# Fitting a helical minibinder to a LytTR-type protein

How can a helical binder cover nonpolar side chains when hydroxyl groups, charges and exposed backbone lie right beside them? Burying hydrocarbon is generally favorable, but a polar group that loses its water needs a new partner. This site on an HTH LytTR-type domain-containing protein from Paenibacillaceae poses that problem across strands, loops and a stretch of helix.

Target sequence: MHQPVTRDRNNESEVIMMDMAEVLYIQTEDGAVVFHTSSGRVYPLVPSLSMYSKHIEALGFYKLDRTNLVNMRKLKDFDEKRGLVYFDETSSADRQSAIVAFMNIGKLKDLITSWIERNLK

Starting minibinder, 70 residues long: DLERLFQQFAYLSELREQLKSLLAAESDDDDEIKEDIKFIRIGISRTKKHIRKAEKKLGMSGVFENIIDQ

Modelled complex:
Amino acid sequence: MHQPVTRDRNNESEVIMMDMAEVLYIQTEDGAVVFHTSSGRVYPLVPSLSMYSKHIEALGFYKLDRTNLVNMRKLKDFDEKRGLVYFDETSSADRQSAIVAFMNIGKLKDLITSWIERNLK
Amino acid sequence: DLERLFQQFAYLSELREQLKSLLAAESDDDDEIKEDIKFIRIGISRTKKHIRKAEKKLGMSGVFENIIDQ
């Protein structure tokens, strides 16, 4: 599944067709919807998180916090104490992370760890 | 290129179908649907703008104006 995105927040640059399987997570940031990829940020033309949630659930995206949609197929690590999931195994300060809602960590822990175990094989 | 232009037309058509469905389901008390309609209209406007840019780069300005200006 592909979605049109641009590399700038205002959608003024050239449109590229983003393969949603390569998106790590989607996050609302300062009133914009941002697709986070291994090569950086891209910005969809429809600026609404809710518009994507139903369409990409079948691709393995799941809401871990009110403000995100996380590609569970890309998860590699989970810090339960901080409520953060990660998309690479290296514990560098630069690794990308997504938030797990504090109140839902207990409910989501088994789901998250099950996906990580599957992804690491 | 021309393939990317047709992908944008397909996307415009998809957004218009979503808008049609949202408008048919709209009620006075459903603020979530009203917000979704607002964002779909923004997406339609941005898609039209990018289609027109792509037409200009390809030397096809105005060729598909009937489809763009619905």

All structures and binding effects described here are predicted by computation, and none is measured. Each step makes one mutation in the binder and is compared with the best design so far.

## Along the binder's two helices

What does Asp36Pro do in helix 2 of the binder?

Prediction: The mutation is deleterious and is dropped. Asp36 hydrogen-bonds to target Ser50 and rests against target Met51, whereas the proline variant cannot be placed reliably. Proline lacks the carboxylate and may also distort the helix.

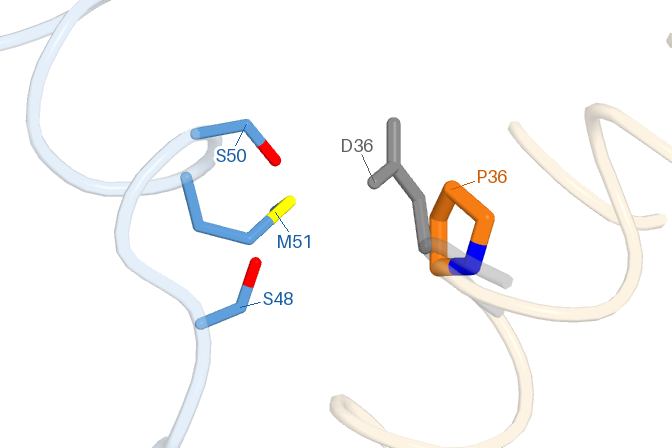
Asp36Pro is shown with the old side chain in gray, the new one in orange, and target Ser48, Ser50 and Met51 in blue. In every panel, a dashed line is a polar contact in that particular model; a bond that most other predictions lack is treated as absent in the text.

How does Tyr11Arg, in helix 1, fare?

Prediction: A large loss is expected, so tyrosine stays. Its ring lies against target Pro4, and with arginine no dependable binding arrangement emerges. Aromatic faces suit proline rings, and a flexible, charged chain is probably a poor substitute.

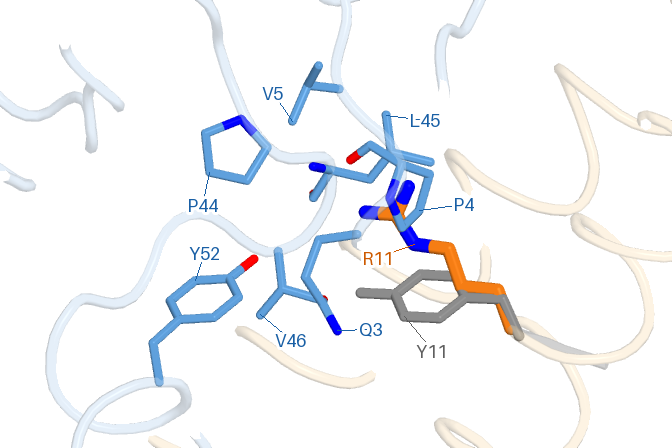
Tyr11Arg is laid onto the earlier design's pose, near target Gln3, Pro4, Leu45, Val46 and Tyr52.

What follows from Lys57Phe, far along helix 2?

Prediction: The change is neutral and is not kept. Neither side chain makes lasting contact with the target, which may be why exchanging a charge for a ring matters so little.

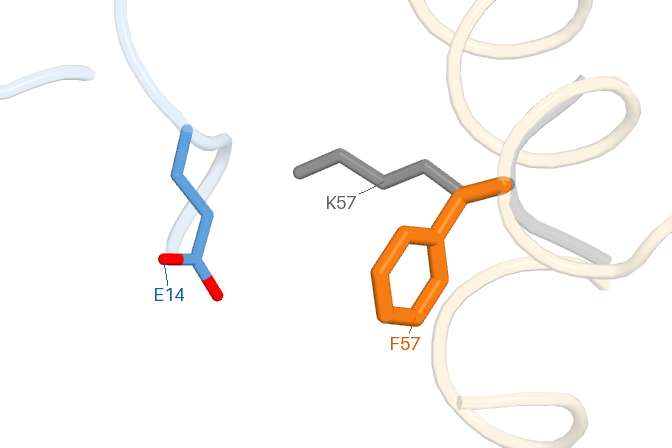
Lys57Phe is shown with target Glu14.

Does the calculation favor or disfavor Gln18Arg in helix 1?

Prediction: It does neither, and Gln18 remains. Glutamine only grazes target Met51 and His55. Arginine leans on Met51 and hydrogen-bonds to its backbone and to His55, but binder Ile40 loses its own contact with Met51, possibly cancelling the benefit.

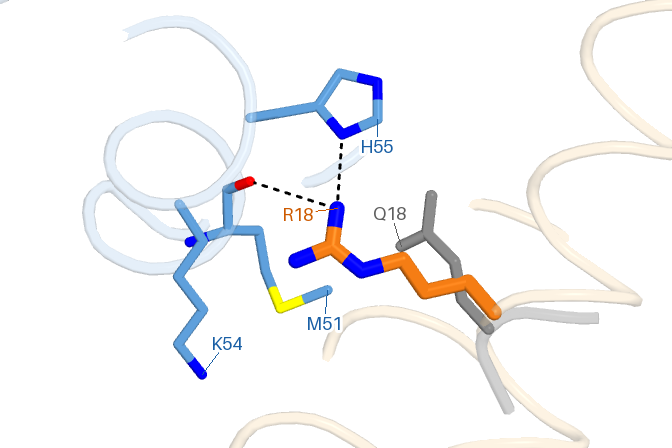
Gln18Arg appears with target Met51, Lys54 and His55.

## Facing the target's loops

What happens with Gln8Thr, a shorter side chain in helix 1?

Prediction: The modelled interaction gets stronger, and Thr8 joins the best design so far. Glutamine brushes target Pro4, Val15, Met17 and Leu45, while threonine brushes only Val15. No new contact explains the gain, though removing a polar amide from nonpolar surroundings may help.

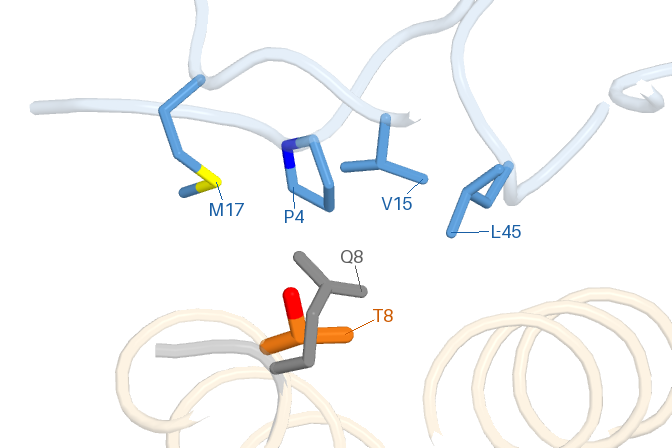
Gln8Thr is drawn with target Pro4, Val15, Met17 and Leu45.

How does the design respond when Lys49Met removes a charge from helix 2?

Prediction: The mutation is expected to reduce affinity and is set aside. Lysine has no steady partner on the target, and methionine only just reaches target Asn11. Meanwhile binder Arg46 loses its hydrogen bond to the backbone of target Leu45, so the cost may be indirect.

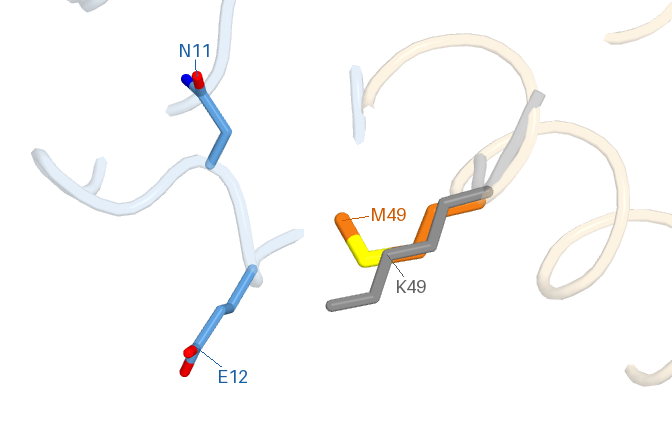
Lys49Met is shown near target Asn11 and Glu12.

What comes of adding a side chain to helix 2 through Gly43Val?

Prediction: The calculation strongly disfavors it, and glycine stays. Gly43 makes glancing contact with target Leu45 and Val46, and the valine variant has no reliable fit. The helix probably passes too close to this loop to admit a branched side chain.

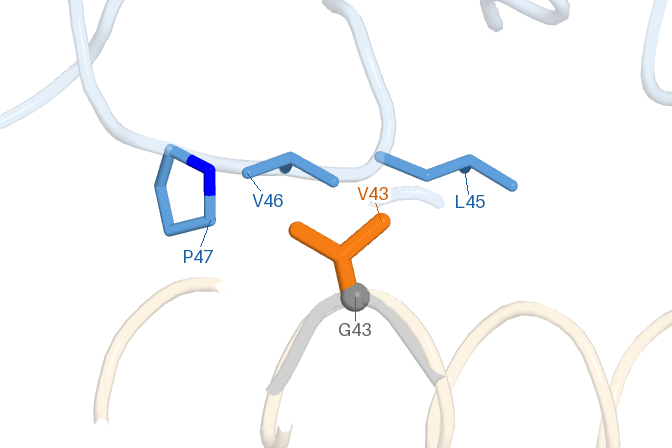
Gly43Val is overlaid on the earlier design's pose, beside target Leu45, Val46 and Pro47.

What does Asp36Gln, an amide in place of an acid, do in helix 2?

Prediction: The modelled interaction gets weaker, so Asp36 is retained. In the current design, aspartate hydrogen-bonds to target Ser50, forms a salt bridge with target Lys54 and touches target Met51. Glutamine keeps only the Met51 contact. Together with the proline result, this suggests that the carboxylate itself matters.

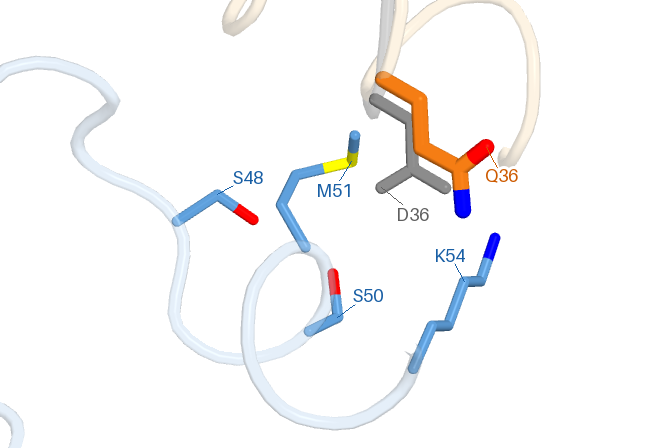
Asp36Gln appears with target Ser48, Ser50, Met51 and Lys54.

What is the effect of Phe39Ala, which takes a ring off helix 2?

Prediction: It is beneficial, and Ala39 is carried forward with Thr8. Alanine still meets target Pro47 and Ser48, as phenylalanine does. In addition, binder Leu22 now reaches target Met51, and binder Asp36 gains a hydrogen bond to target Ser48. The smaller residue plausibly lets the surfaces settle closer.

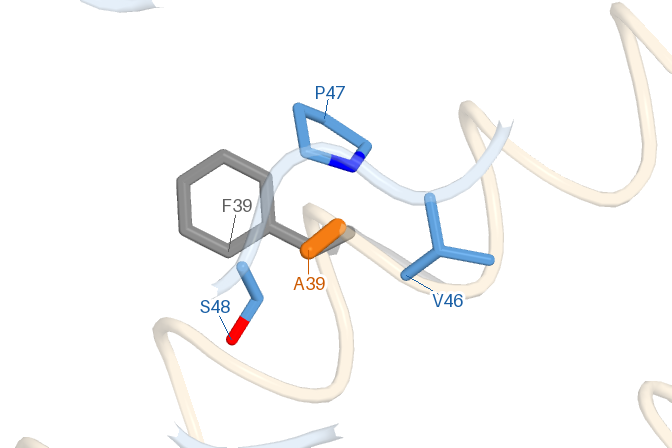
Phe39Ala is drawn with target Val46, Pro47 and Ser48.

## Helix 1 and the middle of helix 2

How does Leu15Phe, which puts a ring on helix 1, turn out?

Prediction: The result is a predicted loss, and leucine stays. Phenylalanine keeps leucine's contact with target Val46 and adds target Pro4, while binder Tyr11 picks up target Met17. However, binder Arg4 loses its hydrogen bond to the backbone of target Val15, perhaps because the extra bulk shifts the helix.

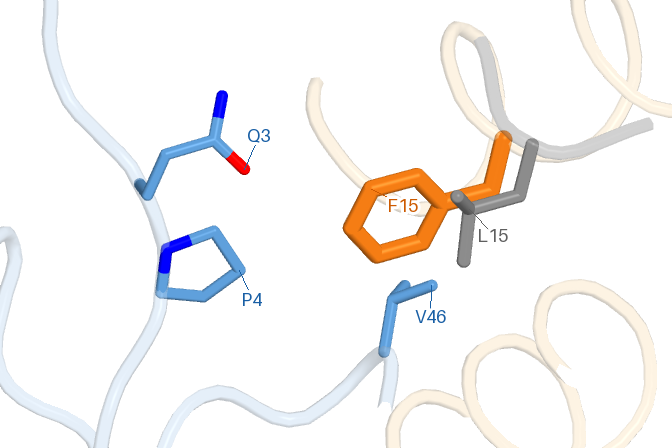
Leu15Phe is shown with target Gln3, Pro4 and Val46.

What about Arg4Met, near the beginning of helix 1?

Prediction: Expected affinity is about the same, so Arg4 remains. Arginine forms a salt bridge with target Glu14 and a hydrogen bond to the backbone of target Val15. Methionine instead lies against target Met17, apparently an even trade of polar contacts for nonpolar ones.

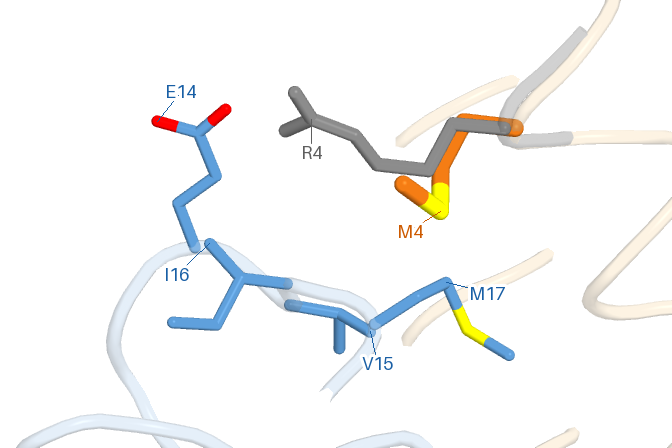
Arg4Met appears beside target Glu14, Val15, Ile16 and Met17.

What does trimming a carbon from helix 2 with Ile40Val do?

Prediction: The effect is neutral, and isoleucine is kept. At this stage Ile40 only skims target Val46 and Met51. Valine sits more firmly against Met51, but the adjustment seems too small to matter.

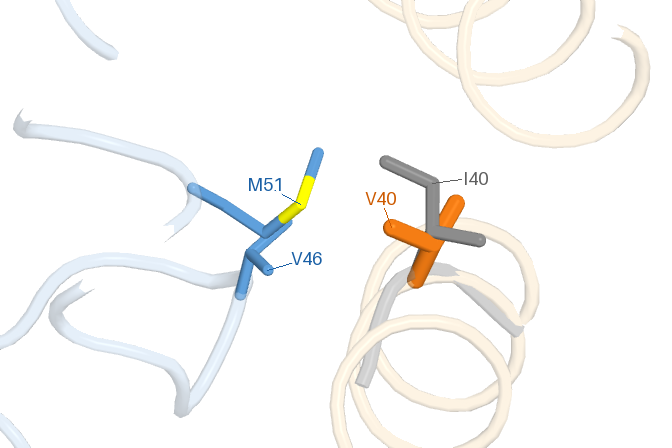
Ile40Val is drawn with target Val46 and Met51.

How does the longer side chain of Thr47Met fare in helix 2?

Prediction: It is disfavored by the calculation and discarded. Threonine hardly reaches target Leu45, while methionine rests on both Leu45 and target Pro4. Binder Tyr11 also gains packing and a hydrogen bond with target Gln3, and binder Ile40 engages target Met51. These added contacts do not explain the loss.

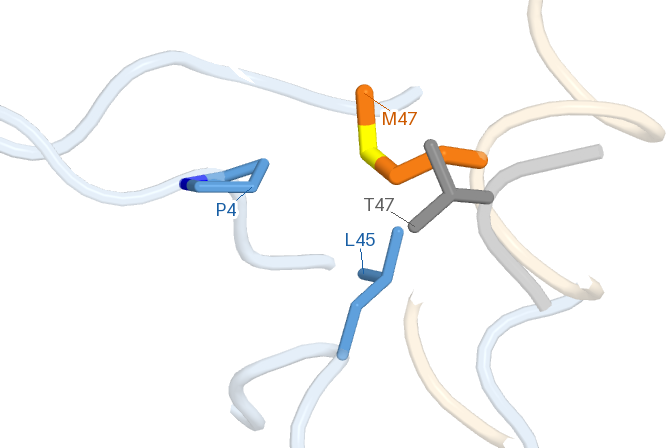
Thr47Met is shown with target Pro4 and Leu45.

What results from Leu2Ile at the start of helix 1?

Prediction: Modelled binding is essentially unchanged, and Leu2 stays. The two isomers are chemically alike, and neither engages the target consistently.

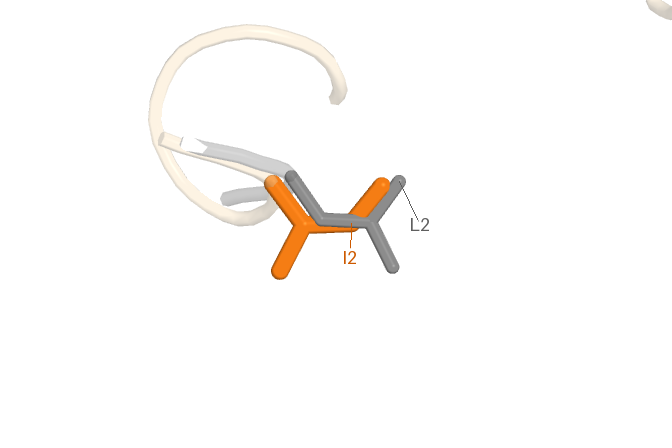
Leu2Ile is shown with no target residue close enough to draw.

What happens when Leu22Arg adds a charge to helix 1?

Prediction: The modelled interaction gets much weaker, so leucine is retained. Leu22 lies against target Met51, whereas arginine brings its positive charge near target Lys54. Binder Arg4 loses its bonds to target Glu14 and Val15, and binder Tyr11 leaves target Pro4. Binder Leu5, Thr8 and Leu12 instead meet target Val15, Pro4 and Val46, respectively. Charge repulsion may be displacing the whole helix.

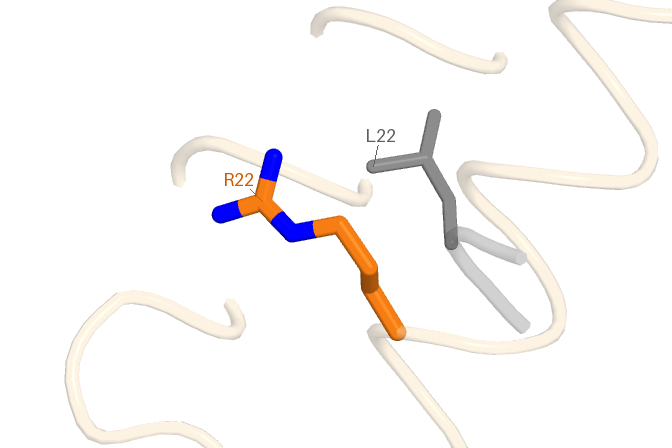
Leu22Arg is shown with the old binder laid onto the new pose and no target residue near enough to draw.

## Opposite the target's prolines and Glu12

What does Thr8Leu, a nonpolar replacement in helix 1, bring?

Prediction: It is expected to enhance affinity, and Leu8 joins Ala39 in the best design so far. Threonine by now has no persistent target contact. Leucine lightly touches target Pro4 and Val15, and binder Arg4 gains packing against Val15. As with the earlier removal of glutamine, lower polarity may suit this patch.

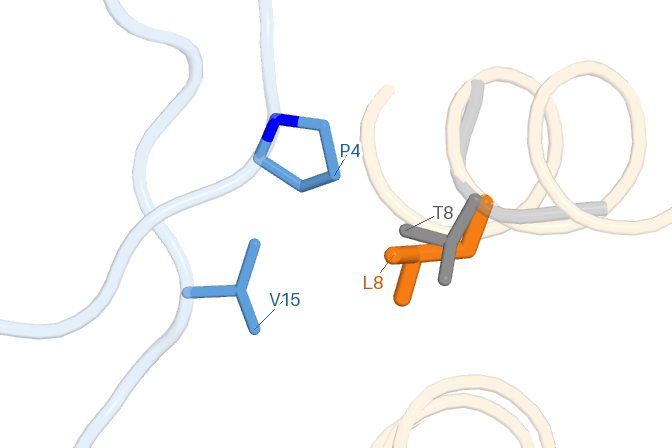
Thr8Leu appears with target Pro4 and Val15.

How does Tyr11Trp, exchanging aromatic residues in helix 1, compare?

Prediction: The mutation is strongly deleterious and is rejected. Tryptophan keeps tyrosine's contact with target Pro4 and adds target Gln3, so the contacts alone give no reason. Since arginine also does badly here, the position may need tyrosine's particular size and shape.

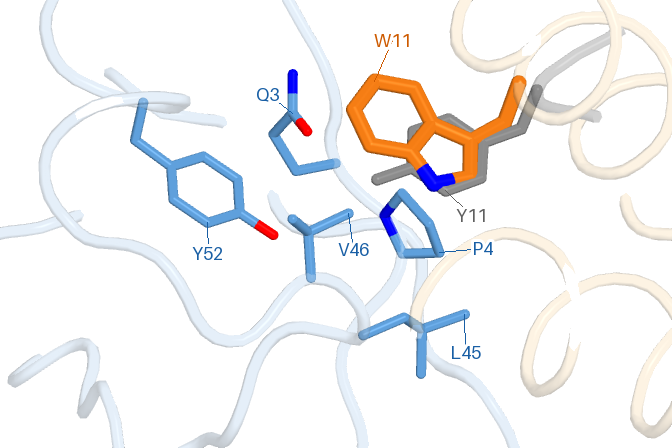
Tyr11Trp is drawn with target Gln3, Pro4, Leu45, Val46 and Tyr52.

What does a medium-sized side chain, Ala39Leu, do in helix 2?

Prediction: Computed affinity falls, and alanine stays. Both residues contact target Pro47 and Ser48, but with leucine, binder Arg46 loses its hydrogen bond to the backbone of target Leu45. Alanine outperforms both leucine and phenylalanine, which suggests that space is limited.

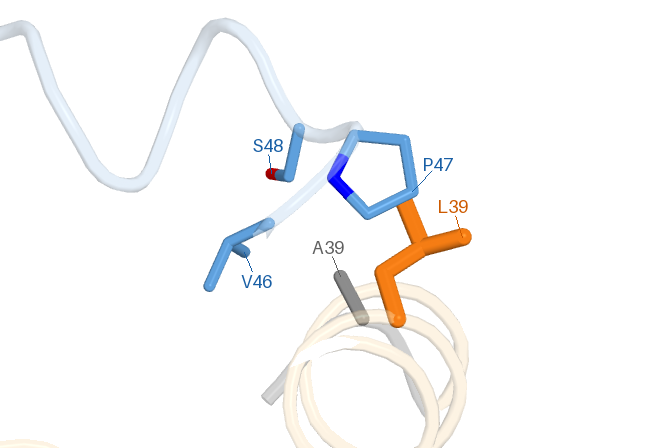
Ala39Leu is shown beside target Val46, Pro47 and Ser48.

What is the outcome of Lys53Arg in helix 2?

Prediction: The exchange is neutral and is not adopted. Either side chain donates a hydrogen bond to the backbone of target Glu12, so they appear to do the same job.

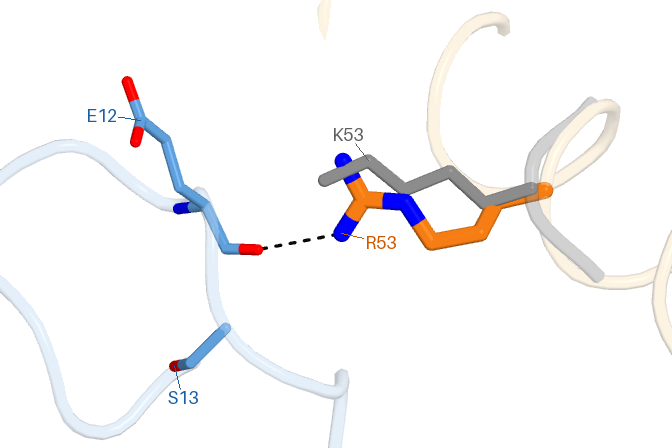
Lys53Arg appears with target Glu12 and Ser13.

## The interface as a whole

The best design overall carries Gln8Leu, reached by way of threonine, and Phe39Ala. It is predicted to bind far better than the starting design, and its interface is modelled with confidence.

Final sequence: DLERLFQLFAYLSELREQLKSLLAAESDDDDEIKEDIKAIRIGISRTKKHIRKAEKKLGMSGVFENIIDQ

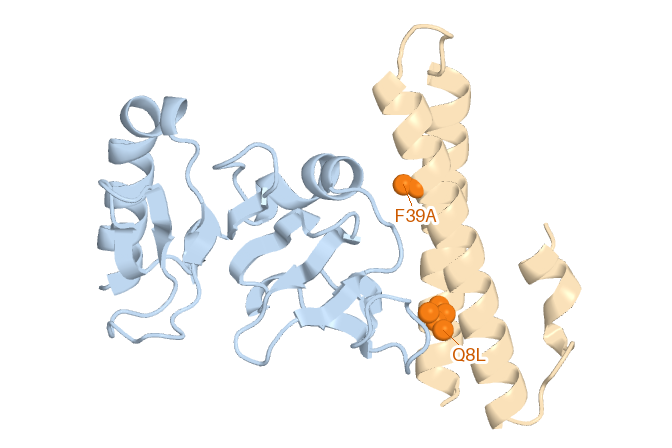
The whole final complex is shown with the target in pale blue, the binder in pale orange, and side chains that differ from the start as orange spheres.

On helix 1, the predictions favor nonpolar surfaces of well-matched size. Binder Tyr11 covers target Pro4, binder Leu15 meets target Val46, and binder Leu22 meets target Met51. Leucine is the best residue tried at binder position 8, despite its light contacts. Nearby, binder Gln7 rests on target Met17 and binder Arg4 bonds to the backbone of target Val15, although methionine serves about as well at position 4.

On helix 2, they favor a carboxylate at position 36, facing target Ser48, Ser50 and Lys54, and very small residues at 39 and 43, opposite the target loop from Leu45 to Ser48. Binder position 40 accepts isoleucine or valine against target Met51, and position 53 accepts lysine or arginine for the backbone of target Glu12. Binder Ile42 covers target Pro47, binder Arg46 hydrogen-bonds to target Asn11 and the Leu45 backbone, and binder His50 bonds to the Asn11 backbone, though no step tests these residues directly.

The predictions disfavor arginine or tryptophan at binder position 11, extra bulk at 15, 39, 43 or 47, methionine at 49, and a positive charge at 22 near target Lys54. Added contacts do not guarantee a predicted gain here. The favored designs leave room for the target's loop and preserve the hydrogen bonds around it.